# A nanobody against an anti-sigma factor antagonist

The target was the anti-sigma factor antagonist from Acidimicrobiia bacterium.

Target sequence: MYRTDTIQLSEYEAFTVAVLKGEIDVANAVAIETKLSYAVPNTASGLIIDLSGVPFMDSSGLRLLFEVDARLRRHQQDLRLVLRKDSNLLRTLDLVHMQDVVPLFDDIASAAAADVLPADV

Starting nanobody, numbered sequentially rather than by an antibody scheme: EVQLLESGGGLVQPGGSLRLSCAASGRTSDNITFAWFRQAPGKERELVSEIYDDGHVYYADSVKGRFTISRDNSKNTLYLQMNSLKPEDTAVYYCNALDTSGLGPVEYWGQGTLVTVSS

Modelled complex:
């Protein structure tokens, strides 16, 4: 059983912002992906996912992040992640080289303000 | 590995219709999103429409209400019905498959089919 109410959606500047709380695994990854797929209007620069409230994710959660990134790129939109530098997730993301594809930031304001070049320009 | 072959392009007058087909062959997984992209001369390739493995569809704002994406699973064929065509729809149209079943998404592309809308 997964909890879809652990996603708080808002807008900040040109981005849709999704604040996630709780673990991400096979039980909820599909529901999270579905909700995010409908949340980003075509006019947005992209999506900021705030992972500060996410203590853990498994391979389903990692696949979710790669899938969201791939989708947004097809729409010429950016995915940006917010994560504390001391987060256990940082090691997990580093093992799959996520930061080589998706930029990481300390907070939503810095994520929204950054000039970021696409990985494959 | 997936192989994609587009057909159905051609010359049509403004206001006309065309139906594009994309035959998919090879091994497909359950987590494949199919899509149509287009590229006009001197412009970047842009997403036109996509259909997800759950049947959800997306349309670029420029084609909403005029184009319809569909899939026939029995023939393993993707379609794009294009109505009310405009000169700005002129482009090479490409079939695309995005496989997200693994940790690294994999994209497959067809060779493209030319659509020309005379002005």
């Amino acid at each position: 059983m997964y909890r879809t109410d652990t996603i708080q959606l808002s807008e900040y500047e040109a981005f849709t912002v999704a604040v996630l709380k709780g673990e991400i695994d096979v039980a909820n990854a599909v529901a999270i992906e579905t909700k995010l797929s409908y949340a980003v209007p075509n006019t947005a620069s992209g999506l900021i996912i705030d992972l500060s409230g996410v203590p853990f994710m498994d391979s389903s959660g990692l696949r979710l992040l790669f899938e969201v990134d791939a989708r947004l790129r097809r729409h010429q939109q950016d995915l940006r992640l917010v994560l504390r530098k001391d987060s256990n997730l940082l090691r997990t993301l580093d093992l799959v080289h996520m930061q080589d594809v998706v930029p990481l930031f300390d907070d939503i304001a810095s994520a929204a303000a950054a000039d970021v070049l696409p990985a494959d320009v | 590995e997936v192989q994609l072959l587009e057909s159905g392009g051609g010359l049509v007058q403004p206001g006309g219709s065309l139906r594009l087909s994309c035959a998919a062959s090879g091994r497909t997984s359950d987590n494949i999103t199919f899509a149509w992209f287009r590229q006009a001369p001197g412009k970047e390739r842009e997403l036109v429409s996509e259909i997800y493995d759950d049947g959800h569809v997306y349309y670029a704002d420029s084609v909403k209400g005029r184009f319809t994406i569909s899939r026939d699973n029995s023939k393993n064929t993707l379609y794009l019905q294009m109505n009310s065509l405009k000169p700005e729809d002129t482009a090479v149209y490409y079939c695309n498959a995005l496989d997200t079943s693994g940790l690294g998404p994999v994209e497959y592309w067809g060779q493209g089919t030319l659509v020309t809308v005379s002005s």

All structures and binding effects here were computed, not measured, and may be mistaken.

## The binder's loops opposite Glu67 and Arg71

The first variant was Tyr52Lys/Thr100Val. The binder's Tyr52, in CDR2, lay against target Arg71 and hydrogen-bonded to it, while Thr100, in CDR3, touched target Glu67. The predicted effect was strongly negative. The variant could not be placed reliably on the target. A lysine beside an arginine may have been repelled, but the two mutations could not be judged separately.

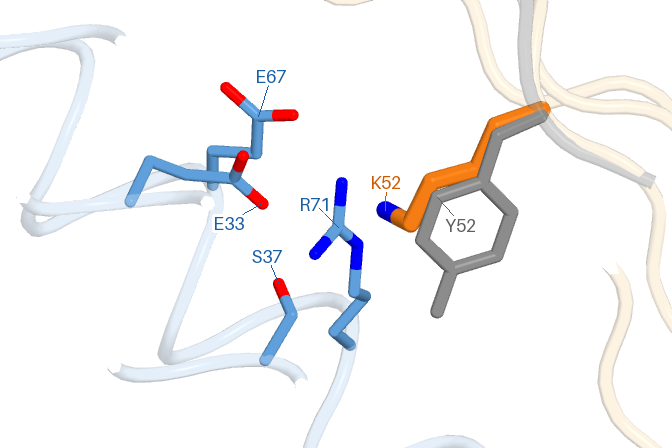
Tyr52Lys, overlaid on the earlier pose near target Glu33, Ser37, Glu67 and Arg71, with the old side chain gray, the new one orange and target residues blue. Dashes in these pictures mark polar contacts in a single prediction; the text goes by what most predictions agree on, which may be fewer bonds.

Tyr52Pro/Pro105Asp replaced the same tyrosine along with a CDR3 proline that rested on target Phe66 and Ala70. This pair had a large negative predicted effect, and no trustworthy complex emerged. Proline can distort a backbone, and aspartate is costly to bury against nonpolar groups, so either mutation could have been responsible.

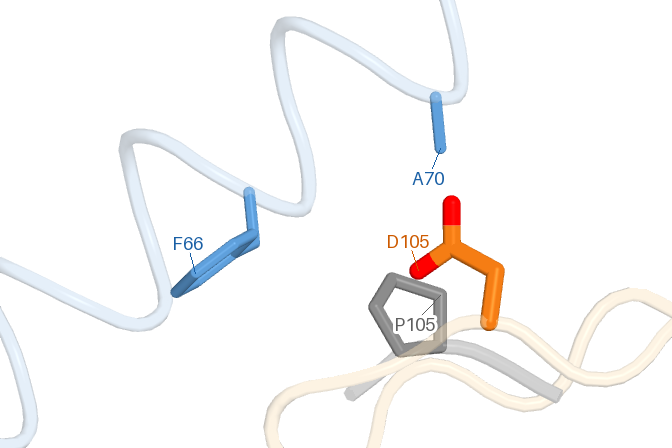
Pro105Asp with target Phe66 and Ala70.

Thr33Asp changed a CDR1 residue that only grazed target Arg74. Its predicted effect was positive, and it became the best design so far. Asp33 formed a salt bridge with target Arg71, as did the binder's unchanged Asp53. Pairing with that arginine apparently outweighed both aspartates' proximity to the target's negative Glu67 and the loss of a salt bridge from binder Glu107 to Arg74.

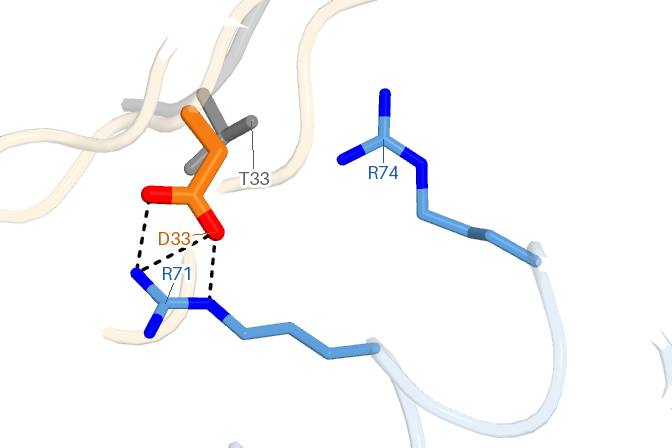
Thr33Asp with target Arg71 and Arg74.

## CDR2 and the surface from Glu33 to His75

Glu50Asn altered a CDR2 glutamate that made a salt bridge with target Arg74 and both touched and hydrogen-bonded to target His75. The predicted effect was sharply negative, leaving no dependable binding geometry. Asparagine is shorter and neutral, so it probably lacked the reach and charge to serve these target residues.

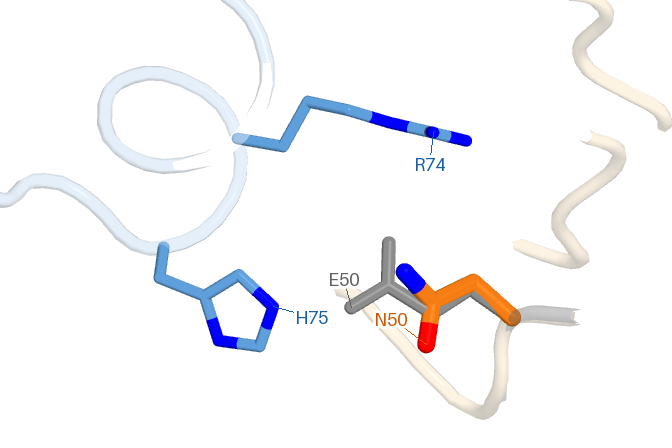
Glu50Asn, overlaid on the earlier pose, with target Arg74 and His75.

Next came His56Arg, at a CDR2 position that leaned on target Tyr38. With a positive predicted effect, it took over as the best design so far. Arg56 kept the Tyr38 contact and added a salt bridge to target Glu33 and a hydrogen bond to target Ser37. These gains from a longer, charged side chain likely offset its closeness to the target's positive Arg71. Elsewhere, binder Asp33 was no longer near Glu67, and Thr100 lost a hydrogen bond to that glutamate.

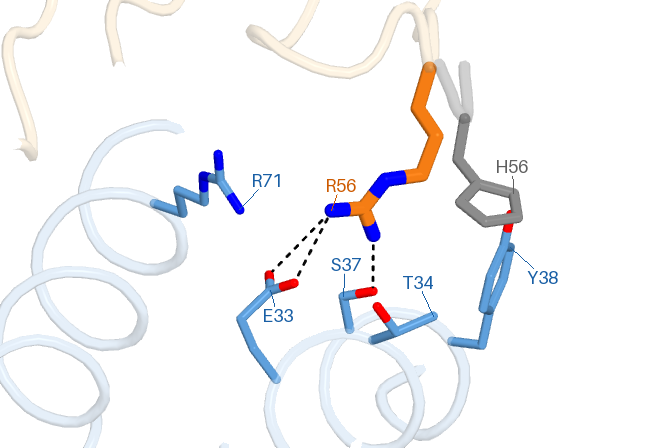
His56Arg with target Glu33, Thr34, Ser37, Tyr38 and Arg71.

Tyr52Leu was tested alone, at a stage when the tyrosine lay against target Arg71 without a hydrogen bond. The predicted effect was neutral, and the tyrosine stayed. Leucine made the same contact, suggesting that neither an aromatic ring nor a hydroxyl was essential here.

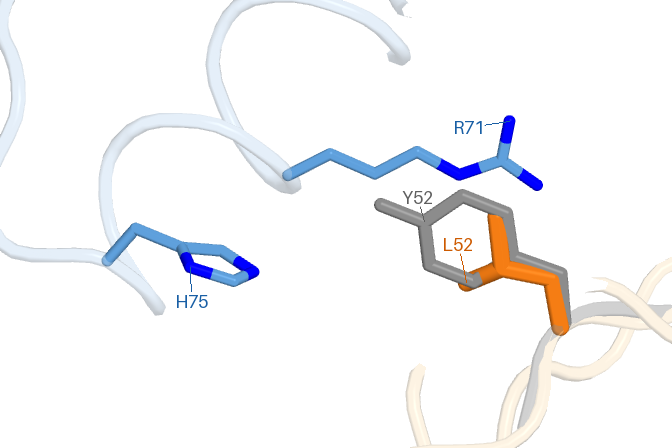
Tyr52Leu with target Arg71 and His75.

Glu50His/Asn96Trp replaced the glutamate that engaged target Arg74 and His75, together with a CDR3 asparagine that hydrogen-bonded to Arg74. For this pair the predicted effect was heavily negative, and the binder's position became uncertain. Removing the negative charge at 50 may have sufficed, as Glu50Asn suggested, although a bulky tryptophan could also have crowded the site.

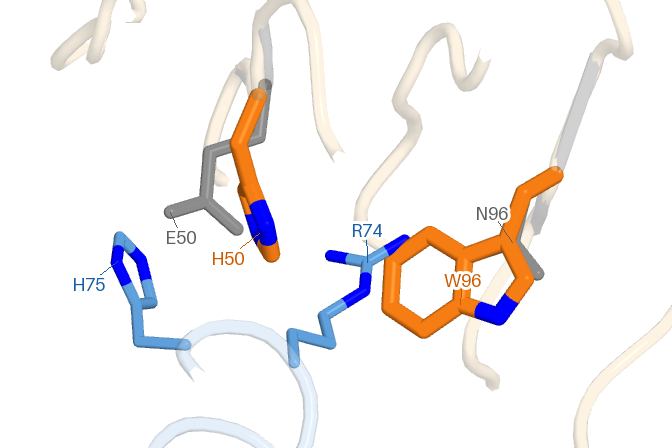
Glu50His/Asn96Trp, overlaid on the earlier pose, with target Arg74 and His75.

## CDR3 and CDR2 along the Arg63 to His75 helix

Thr100Gln lengthened the binder side chain touching target Glu67. A large negative effect was predicted. Yet Gln100 kept that contact and gained a backbone hydrogen bond with target Arg63, while the binder's framework Phe37 came against target Arg74. Binder Asp53 lost its salt bridge to Arg71 but also escaped the like charge of Glu67. These contacts did not explain so large a decline.

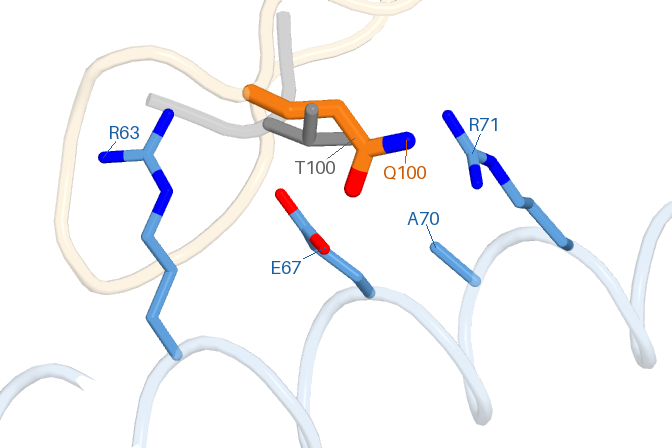
Thr100Gln with target Arg63, Glu67, Ala70 and Arg71.

Arg56Thr/Thr100Ser shortened both the arginine that reached target Glu33, Ser37 and Tyr38 and the threonine beside target Glu67. The predicted effect proved strongly negative, with no credible placement of the binder. Losing the arginine's charge and reach was a plausible cause, though the serine may have contributed.

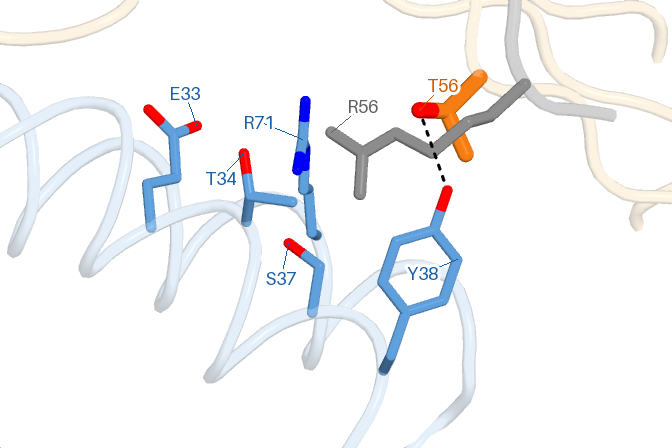
Arg56Thr with target Glu33, Thr34, Ser37, Tyr38 and Arg71.

In Tyr58Trp/Gly104Val, the CDR2 tyrosine had rested on target His75, whereas the CDR3 glycine had no consistent partner. Together they had a positive predicted effect and became the best design so far. Trp58 spanned target His75 and Asn42, hydrogen-bonding to the latter, and Val104 met target Phe66. Binder Thr100 and Gly102 gained backbone hydrogen bonds with Arg63, and Phe37 touched Arg74, while Asp53 drew away from Arg71 and Glu67. Both larger side chains probably covered more target surface, but their shares of the gain were unknown.

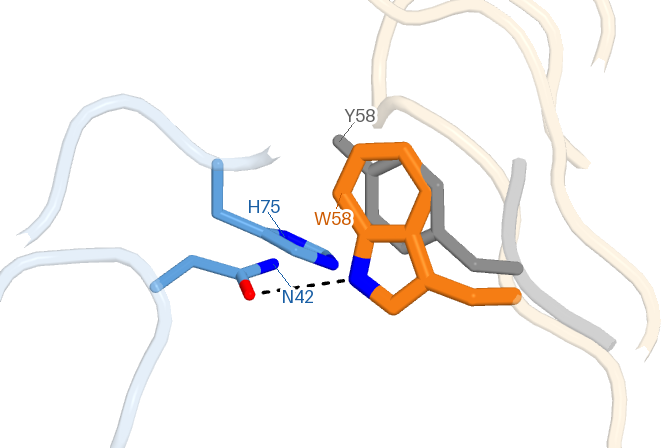
Tyr58Trp with target Asn42 and His75.

Ala35Gln/Tyr52Val changed a CDR1 alanine that brushed target Arg74 and the tyrosine against target Arg71. The predicted effect was negative by a wide margin. Gln35 lay along Arg74 and hydrogen-bonded to it, but Val52 scarcely reached Arg71. Glutamine may have disturbed an already well-partnered arginine, or valine may have fitted poorly. Either way, a new hydrogen bond did not guarantee a better design.

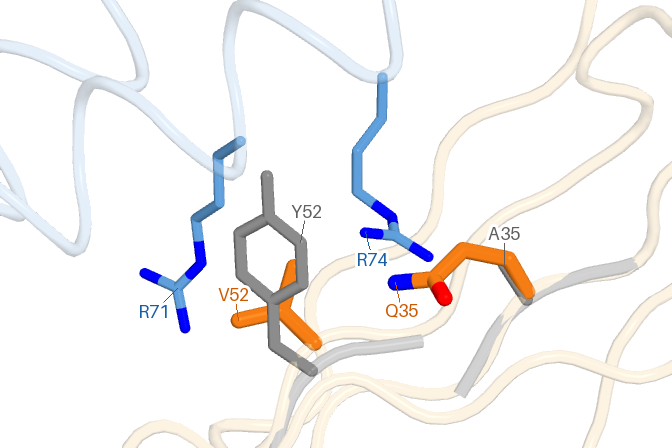
Ala35Gln/Tyr52Val with target Arg71 and Arg74.

Ser101Gly/Leu103Glu lay within CDR3, where the serine skimmed target Arg63 and the leucine nestled among target Leu62, Arg63, Phe66 and Val96. Here the predicted effect was severely negative. Gly101 remained peripheral, and Glu103 kept only faint contact with Arg63 and Phe66. Putting a charge on this largely hydrophobic patch was the likelier cause, even with an arginine nearby, although glycine could also have loosened the loop.

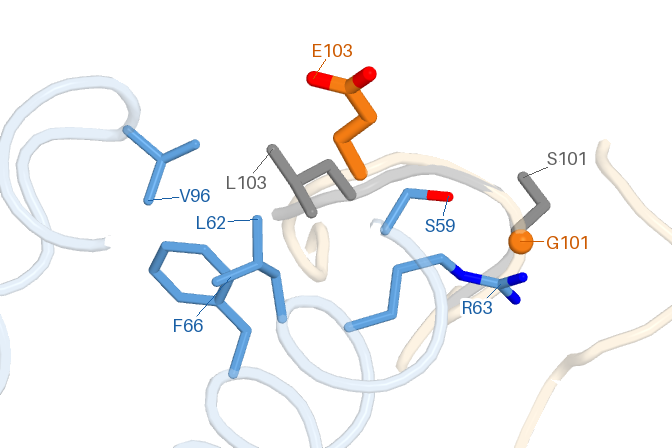
Ser101Gly/Leu103Glu with target Ser59, Leu62, Arg63, Phe66 and Val96.

## Binder position 52 and target Arg71

Tyr52Leu was tried again, now alongside Trp58 and Val104, with the tyrosine still lying against target Arg71. The predicted effect was again negligible, so the best design so far was unchanged. This time leucine only grazed the arginine, which suggested that close contact there was not crucial.

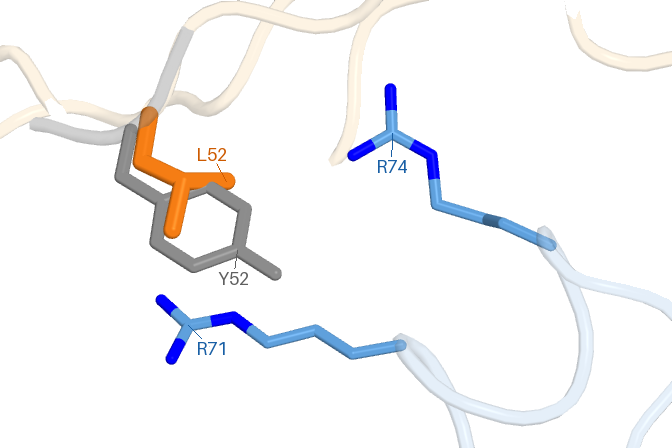
Tyr52Leu with target Arg71 and Arg74.

Tyr52Phe removed just the hydroxyl from the ring beside target Arg71. Its predicted effect was negative. Phe52 held no lasting contact with the target, while binder Pro105 picked up one with Glu67. Since leucine also lacked a hydroxyl and had been tolerated with little contact, neither loss readily explained the result.

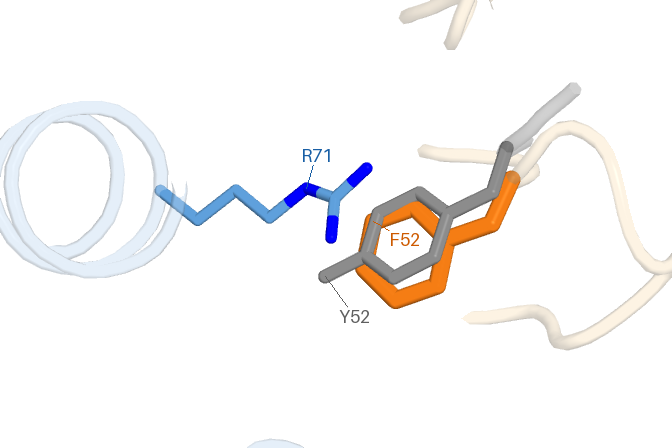
Tyr52Phe with target Arg71.

## CDR3 at Phe66 and Glu67

Val57Ile/Thr100Ile combined a CDR2 position that had no regular target partner with the threonine that touched target Glu67 and made a backbone hydrogen bond with Arg63. The predicted effect was positive, making this the best design so far. Ile57 stayed clear of the target, Ile100 kept the threonine's contacts, and binder Asp53 regained its salt bridge to Arg71. Isoleucine may have fitted more snugly at 100, but an indirect benefit from 57 could not be excluded.

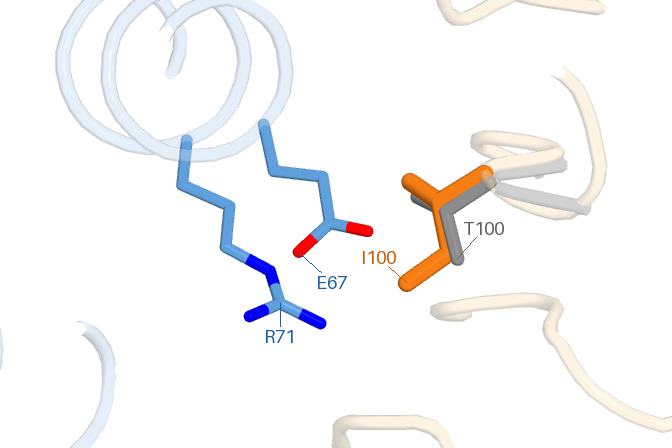
Thr100Ile with target Glu67 and Arg71.

Val104Ile/Pro105Asn altered neighboring binder residues that both rested on target Phe66, the proline also touching Ala70. The prediction was a large negative effect. Ile104 lost steady contact with the target. Asn105 kept Ala70 but traded nonpolar contact with Phe66 for a hydrogen bond to its backbone, and binder Phe37 left Arg74. Uncovering Phe66 and giving up proline's rigidity may both have mattered.

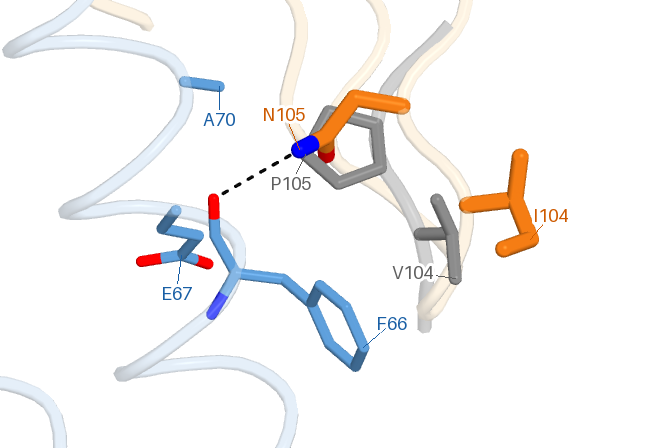
Val104Ile/Pro105Asn with target Phe66, Glu67 and Ala70.

Ile100Tyr put an aromatic ring where isoleucine touched target Glu67 and made the backbone hydrogen bond with Arg63. The predicted effect came out negative. Tyr100 kept Glu67 and reached Arg71, hydrogen-bonding to it, but the Arg63 bond disappeared. The ring may have been too large for this spot, much as glutamine may have been too long.

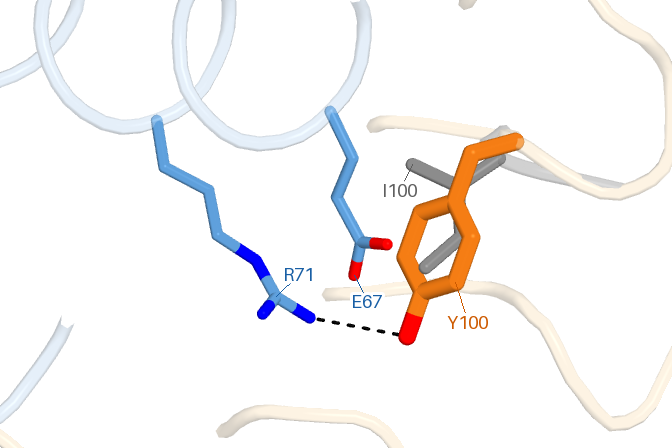
Ile100Tyr with target Glu67 and Arg71.

## What the target wants from a binder

The best design overall carried Thr33Asp/His56Arg/Val57Ile/Tyr58Trp/Thr100Ile/Gly104Val. It was predicted to be far better than the starting nanobody, and its interface was modelled with confidence.

Final sequence: EVQLLESGGGLVQPGGSLRLSCAASGRTSDNIDFAWFRQAPGKERELVSEIYDDGRIWYADSVKGRFTISRDNSKNTLYLQMNSLKPEDTAVYYCNALDISGLVPVEYWGQGTLVTVSS

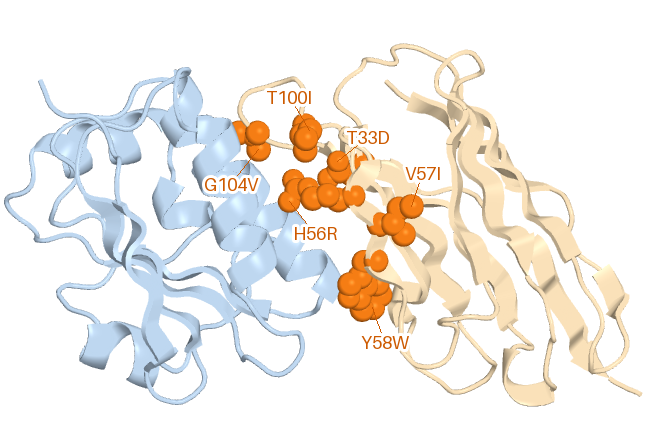
The final complex, with the target pale blue, the binder pale orange and the side chains that differ from the start as orange spheres.

The predictions favor acidic side chains opposite the target's Arg71 and Arg74: binder Asp33 and Asp53 for the former, and Glu50 for the latter and its neighbor His75. Binder Asn96, Leu98, Phe37 and Leu47 completed the surroundings of Arg74 and His75. Farther along CDR2, the favored residues were a long, positive arginine at 56, reaching target Glu33 and Ser37, and a broad tryptophan at 58, covering Asn42 and His75. Tyrosine and leucine served about equally at 52.

In CDR3 the predictions favor nonpolar side chains: Leu103 on the target's Leu62, Phe66 and Val96 patch, Val104 and Pro105 against Phe66, and compact, branched Ile100 beside Glu67, with backbone hydrogen bonds holding the loop to Arg63. The support for Trp58, Ile100 and Val104 came from paired mutations.

On their own, the predictions argue against asparagine at 50, phenylalanine at 52, and glutamine or tyrosine at 100. Less directly, through paired mutations, they discourage shortening Arg56, enlarging Ala35 or Asn96, and placing charged or polar residues at 103 or 105. Extra hydrogen bonds were no reliable guide, and matching charge and shape to each part of the target appeared to count for more.